# Mutational analysis of a nanobody against an AIG2-like protein

The starting design is a 114-residue nanobody (VHH) that sits across strands, loops and a helix of an AIG2-like family protein from Methyloligella. All structures and binding outcomes here are computed predictions, and none is measured in an assay.

Target sequence: MPEGMPRHLFVYGTLRRGSQGPMAAQLHAATTWIGPATASGALYDFGSFPGAVFDPRHPGFIVGEVFVMPEDARLLAALDAYEGIAEIEEDGLYRRVEIELRLRDGEHVSAWSYELVEVPPPSRRIPHGDWLKKFSGVD

Starting design: QVQLQESGGGLVQAGGSLRLSCAASGSDFSDAMMGWYRQAPGKQREFVAISYLVDTNYAGSVKGRFTISRDNAKNTVYLQMNSLEPEDTAVYYCNVDFDGTDYWGQGTQVTVSA

Modelled complex:
Amino acid sequence: MPEGMPRHLFVYGTLRRGSQGPMAAQLHAATTWIGPATASGALYDFGSFPGAVFDPRHPGFIVGEVFVMPEDARLLAALDAYEGIAEIEEDGLYRRVEIELRLRDGEHVSAWSYELVEVPPPSRRIPHGDWLKKFSGVD
Amino acid sequence: QVQLQESGGGLVQAGGSLRLSCAASGSDFSDAMMGWYRQAPGKQREFVAISYLVDTNYAGSVKGRFTISRDNAKNTVYLQMNSLEPEDTAVYYCNVDFDGTDYWGQGTQVTVSA
């Protein structure tokens, strides 16, 4: 990655450690896990997968994990295809964005992540912000 | 062995305040997700508040009235509950998500009278 582009990737859903699937396996094999992190914003439930809306001014947070990607762009292109970006330009559910993360000790790191192109209804909100913690009193 | 000890529940009049505590033992929980859930009779357990790293989230129904905080040196999470309403009556459960495992307290009763 050239300077000015993040080498970090923030995942908050089906690509986190412990998740099943070929893309998760490919991601985990091709990257180095850094640790847990949060991003300001809101997380939404789409049944079998989540979506995020990132906003630095949002009082809530989204729970996720940070990986360091290899320098070539092949993994990022594969992630874009998996998230439907290259295939559905105007009708896609997600866009890739650069976001600021907060690490365990308050340190900030820039990372790529995928956010929803439209804000879902409030009824889809996951108020605790953690996809893997779907078991909650909301159900 | 992870163990959770909840305290601070009780009976309070509407408009009053209570402070719940949950002390965790058995490990260092500085990077654990710690939080509070509640269950009223006949209802499902619902999210109240969570603390993770330096961040917090709240259920919409308690935002502005409840404050979660933690003391990592004591492995303890707190829930300050102000402006209590009868609808807040429930058993409150401490939750610690540590090393991929959810741990739950036995619950403490909070009863808010009109």

Residues are numbered sequentially along each chain, without an antibody scheme. The binder's CDR2 lies against target Thr38, Phe61, Val63 and Arg102, and its CDR1 reaches target Arg104. Framework residue Phe47 rests on target Pro127 and His128, while CDR3 meets target Lys133. All mutations are in the binder, and the parent sequence is the best design at each point.

## CDR1 and CDR2 on the target's strands

The first design is M33F/L53K/V54Y. Binder Met33 in CDR1 contacts target Val63, Asp130 and Lys133, while Leu53 and Val54 in CDR2 contact target Arg104 and Arg102, respectively. With these mutations, predicted affinity falls sharply, and no reliable binding mode emerges. A lysine beside target Arg104 may be repelled, but the three effects cannot be separated.

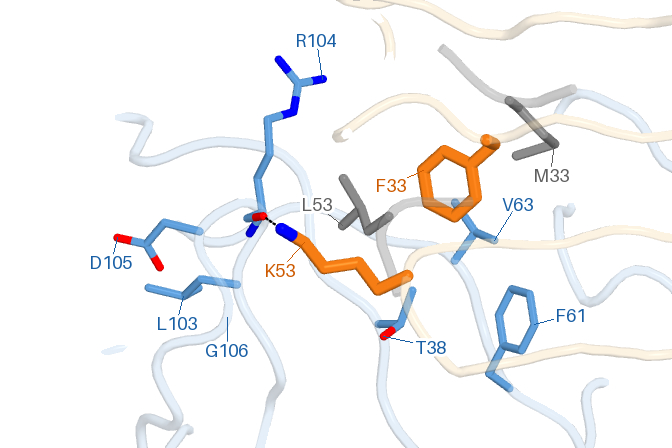
M33F/L53K near target Val63 and Arg104, with old side chains in gray, new ones in orange and target residues in blue. Throughout, dashed lines are the polar contacts of just the one model drawn; the text goes by what most predictions agree on, which may be fewer bonds.

S30Y/V54G/N57S changes Ser30, which has no stable contact, Val54, which lies on target Arg102, and Asn57, which hydrogen-bonds to the backbone of target Phe61, Pro127 and His128. Introduced into the parent sequence, the set produces essentially no net change in predicted binding and is not kept. Binder Tyr30 and Gly54 only graze the target, and Ser57 retains the target Phe61 contact and Pro127 hydrogen bond. New packing of binder Leu53 against target Pro36 and Ala37 may offset the losses.

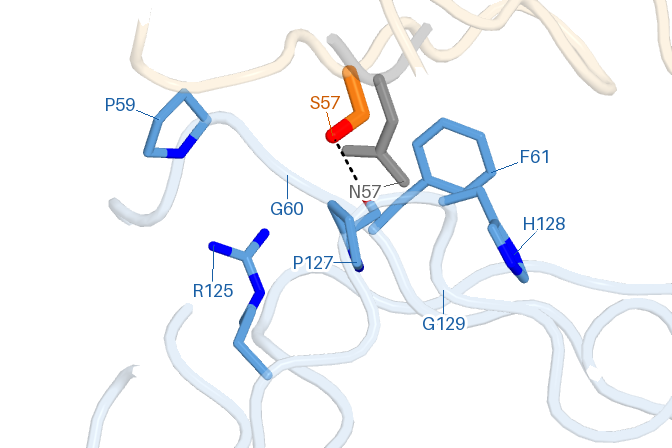
N57S beside target Phe61, Pro127 and His128.

D55T replaces a CDR2 aspartate that hydrogen-bonds to target Thr38, rests on Phe61 and forms a salt bridge with Arg102. Predicted affinity following this mutation turns out much lower, and the binder cannot be placed with confidence. Threonine can still hydrogen-bond, so the missing charge or reach of the carboxylate is the likely cause.

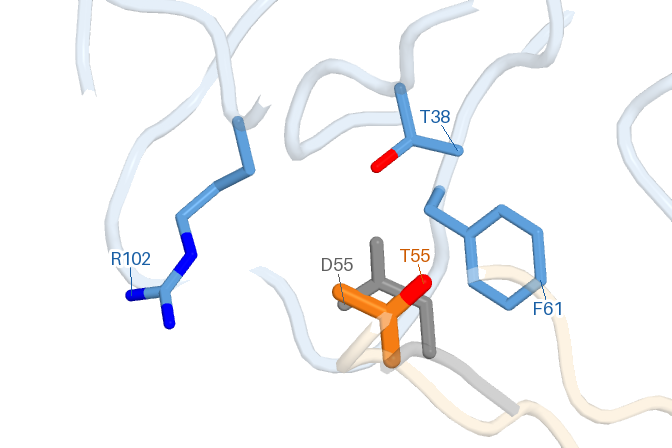
D55T beside target Thr38, Phe61 and Arg102.

L53M alters a CDR2 leucine that contacts target Arg104. With L53M, modelled affinity rises, and this design becomes the parent sequence. Methionine keeps that contact and adds target Pro36 and Leu103, probably because its longer, flexible chain extends farther over this nonpolar patch.

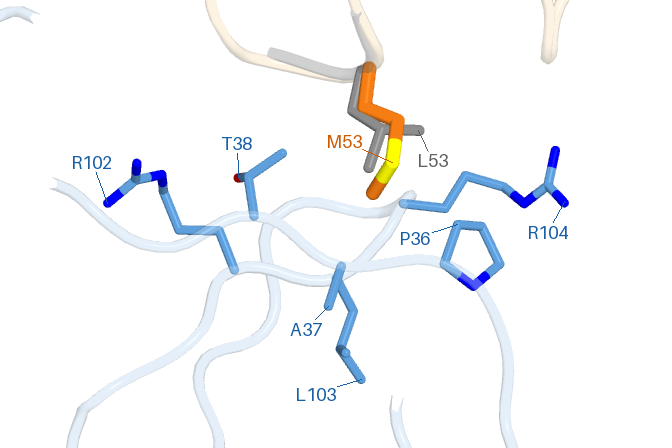
L53M among target Pro36, Leu103 and Arg104.

D55L puts leucine where aspartate engages target Thr38, Phe61 and Arg102. In the new parent sequence, it produces a large loss in predicted binding and leaves no dependable complex. Leucine resembles aspartate in shape, which suggests that the site needs the polar chemistry.

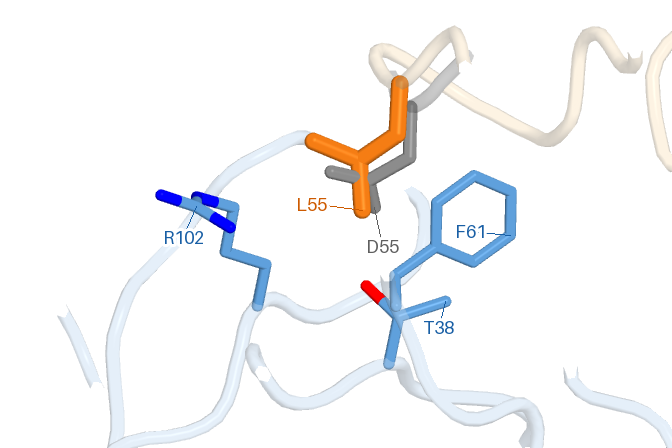
D55L with target Thr38, Phe61 and Arg102.

D55V exchanges the same aspartate, the partner of target Thr38 and Arg102, for a small branched residue. Computed affinity turns out far lower, with the binder's position unresolved. Valine offers neither a side-chain hydrogen bond nor a charge, which probably accounts for the loss.

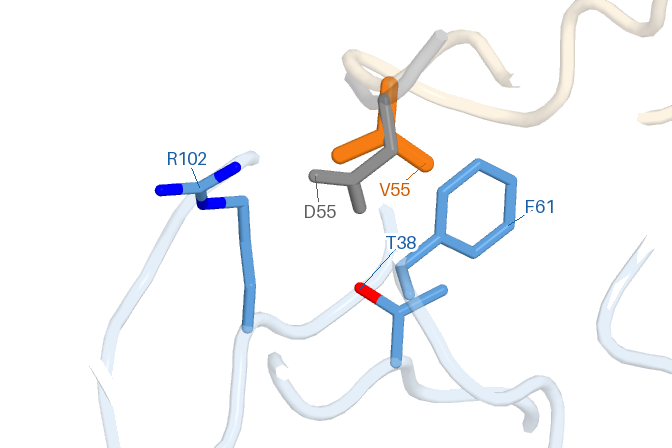
D55V near target Thr38, Phe61 and Arg102.

## Contacts with the target's loops and helix

D97P removes a CDR3 aspartate that lies close to the like-charged target Asp130. With D97P, predicted affinity drops steeply, and no well-defined interface forms. Any relief of repulsion is apparently outweighed, perhaps because proline distorts the CDR3 backbone.

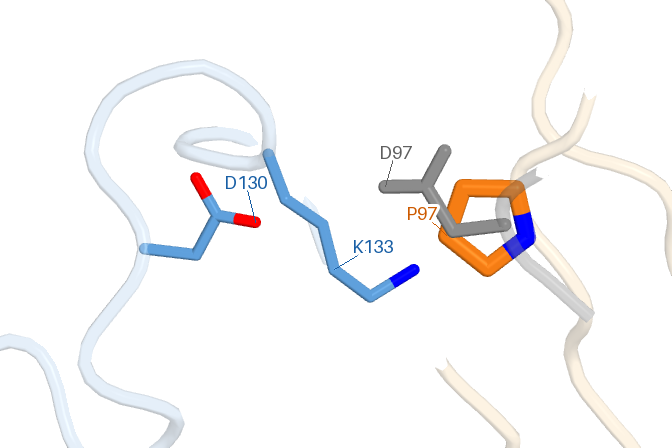
D97P overlaid on the parent's pose, near target Asp130 and Lys133.

D31Y replaces a CDR1 aspartate that packs against target Arg104 and forms a salt bridge with it. Introduced into the parent sequence, it leaves predicted binding about the same and is not carried forward. Tyrosine still lies against the arginine, and binder Asn57 gains packing with target His128. The salt bridge therefore appears replaceable.

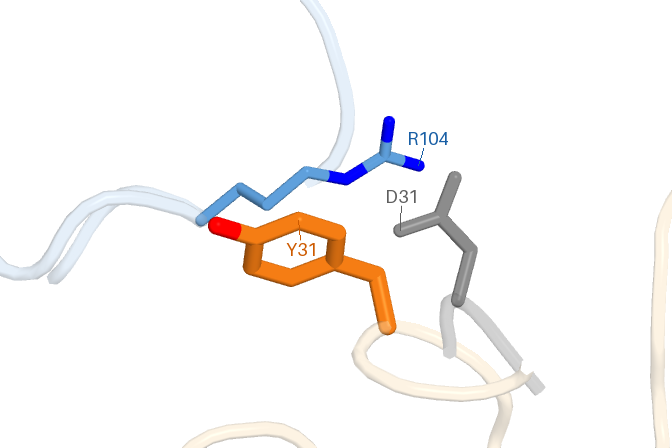
D31Y beside target Arg104.

N57R changes a CDR2 asparagine that, in this parent, touches target Gly60 and Phe61 and hydrogen-bonds to the Pro127 backbone. Modelled affinity following N57R is much lower, and the bound arrangement is uncertain. Since serine is tolerated in an earlier design, arginine is plausibly too large for a site so near the target backbone.

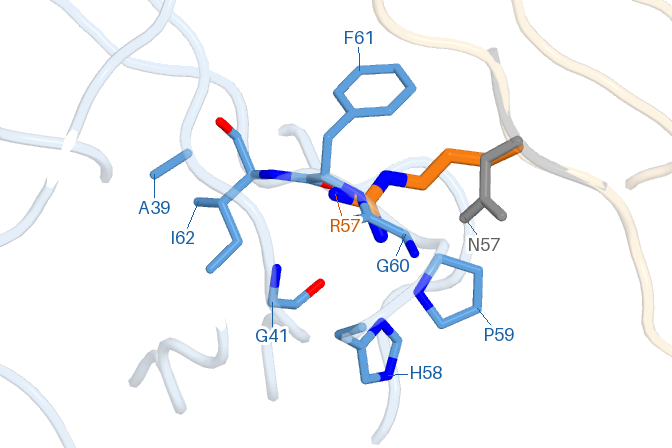
N57R overlaid on the parent's pose, near target Pro59, Gly60 and Phe61.

N95W substitutes tryptophan for the CDR3 asparagine that hydrogen-bonds to target Lys133. With this mutation, expected affinity falls greatly, and no credible binding mode remains. Tryptophan lacks the amide oxygen that can accept this bond, and its bulk may crowd the lysine.

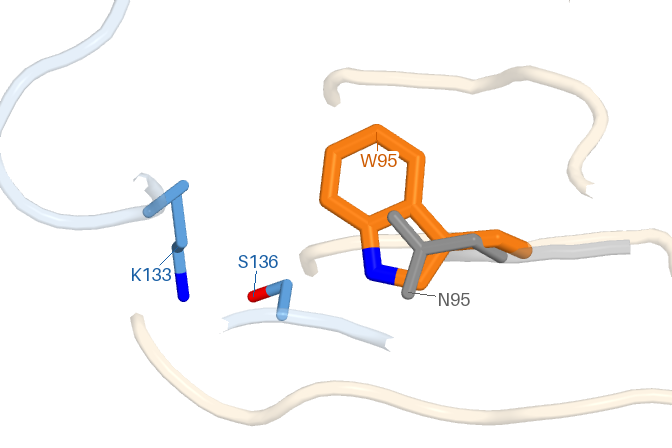
N95W near target Lys133 and Ser136.

## CDR2 around target Phe61 and Arg102

V54E places an acid where valine contacts target Arg102 and Gly106. Introduced into the parent sequence, it produces a gain in predicted binding and is retained alongside L53M. The contacts do not explain this: the glutamate has no persistent partner, binder Asn57 gains packing with target His128, and binder Met33 loses target Lys133. Longer-range attraction to target Arg102 and Arg104 is one possibility.

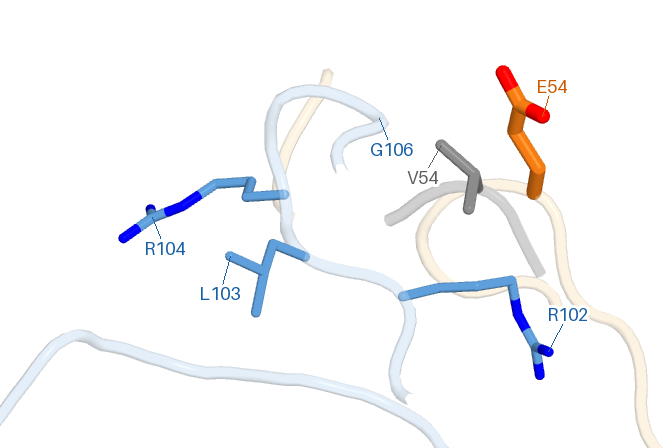
V54E near target Arg102, Arg104 and Gly106.

D55W/Y58R/D97F spans CDR2 and CDR3. Binder Asp55 engages target Thr38, Phe61 and Arg102, and binder Tyr58 brushes target Arg125 and Pro127. Binder Asp97, still near target Asp130, now forms a salt bridge with target Lys133. Predicted affinity following these mutations turns out far lower, without a trustworthy complex. Removing both carboxylates is a likely cause, although no single mutation can be blamed.

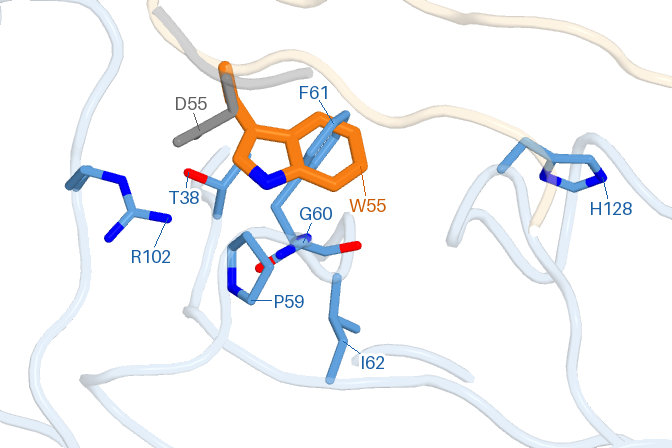
D55W overlaid on the parent's pose, among target Thr38, Phe61 and Arg102.

D55Y sets an aromatic ring where aspartate meets target Thr38, Phe61 and Arg102. With D55Y, computed affinity falls sharply, and the binder has no clear placement. Possible stacking on target Phe61 seems unable to make up for the lost carboxylate.

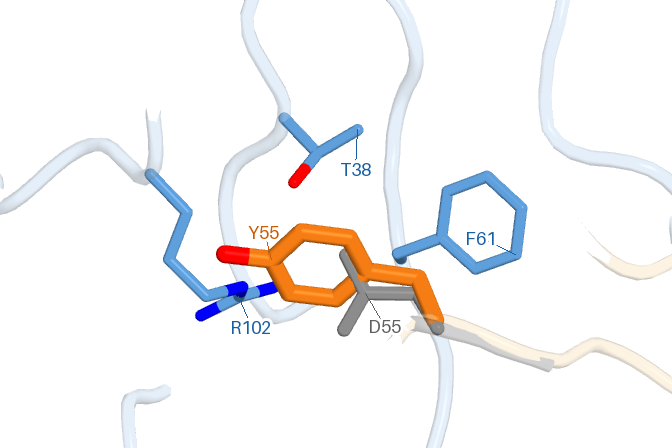
D55Y overlaid on the parent's pose, beside target Thr38, Phe61 and Arg102.

T56I/N57L/Y58V makes a stretch of CDR2 aliphatic. Binder Thr56 skims target Pro59, Gly60 and Phe61, and binder Tyr58 is similarly peripheral. Between them, Asn57 packs against target Phe61 and His128 and hydrogen-bonds to their backbone. In the parent sequence, the set produces a large loss in predicted binding, with no reliable interface. Leucine's inability to form those bonds may contribute, but its effect is not isolated.

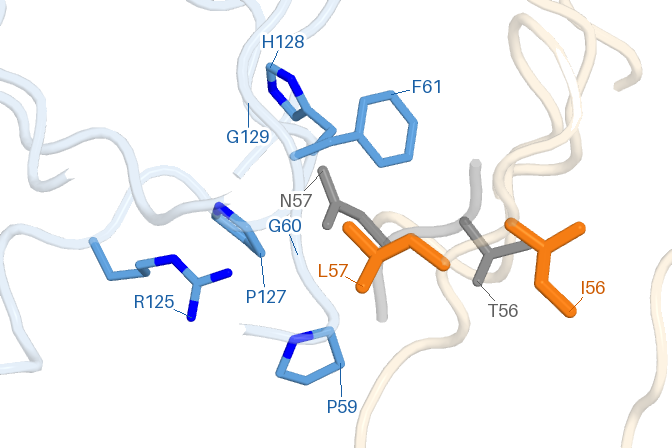
T56I/N57L near target Gly60, Phe61 and His128.

D55E/T56F/F98E lengthens the acid facing target Thr38, Phe61 and Arg102, enlarges the lightly contacting Thr56, and replaces Phe98, a CDR3 residue without a stable contact. Predicted affinity following these mutations turns out higher, and all three are kept. Binder Glu55 preserves the target Thr38 hydrogen bond and packs against Phe61 and Arg102, though without the salt bridge. Binder Phe56 remains peripheral, Glu98 has no lasting partner, and Met53 gains target Ala37. A small resettling of CDR2 may explain the gain, which cannot be assigned to one mutation.

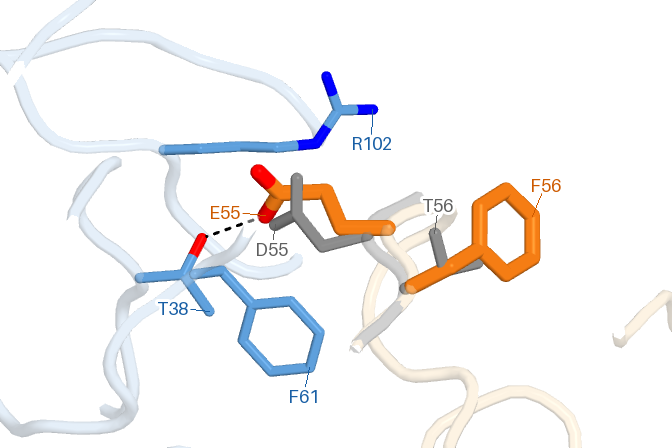
D55E/T56F beside target Thr38, Phe61 and Arg102.

## The interface as a whole

The best design carries L53M/V54E/D55E/T56F/F98E and is predicted to bind far better than the starting design.

Final design: QVQLQESGGGLVQAGGSLRLSCAASGSDFSDAMMGWYRQAPGKQREFVAISYMEEFNYAGSVKGRFTISRDNAKNTVYLQMNSLEPEDTAVYYCNVDEDGTDYWGQGTQVTVSA

In its confidently modelled interface, binder Glu54 forms a salt bridge with target Arg102, and binder Asp99 forms one with target Arg104. The backbone of binder Met53 also hydrogen-bonds to target Arg102.

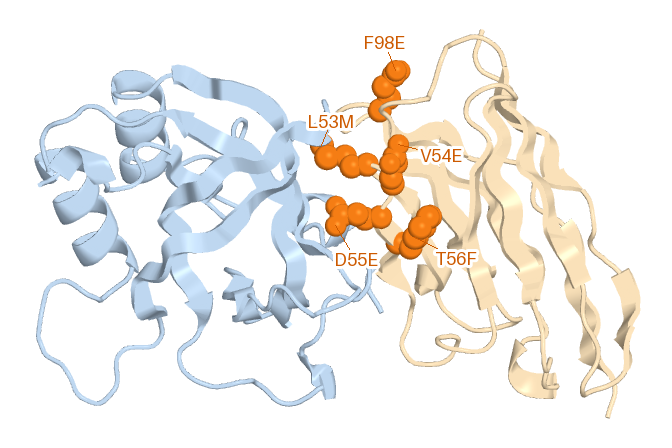
The final complex, with the target in pale blue, the binder in pale orange and side chains that differ from the start as orange spheres.

The predictions favor a binder that meets this target's basic residues with acids and covers its nonpolar strand surface. In CDR2, they favor methionine at 53 over target Pro36 and Leu103, glutamate at 54, a carboxylate at 55 for target Thr38, and a small polar residue at 57 for the target backbone. Binder Met33, Phe47, Ile50 and Tyr52 supply the surrounding packing, although none is mutated alone. Binder Asn95, Asp97 and Asp102 provide polar partners for target Lys133, while position 31 accepts either aspartate or tyrosine.

The predictions disfavor uncharged residues at binder position 55, arginine at 57, tryptophan at 95 and proline at 97. Every design that adds lysine or arginine also has much weaker predicted binding, though only N57R isolates such a change.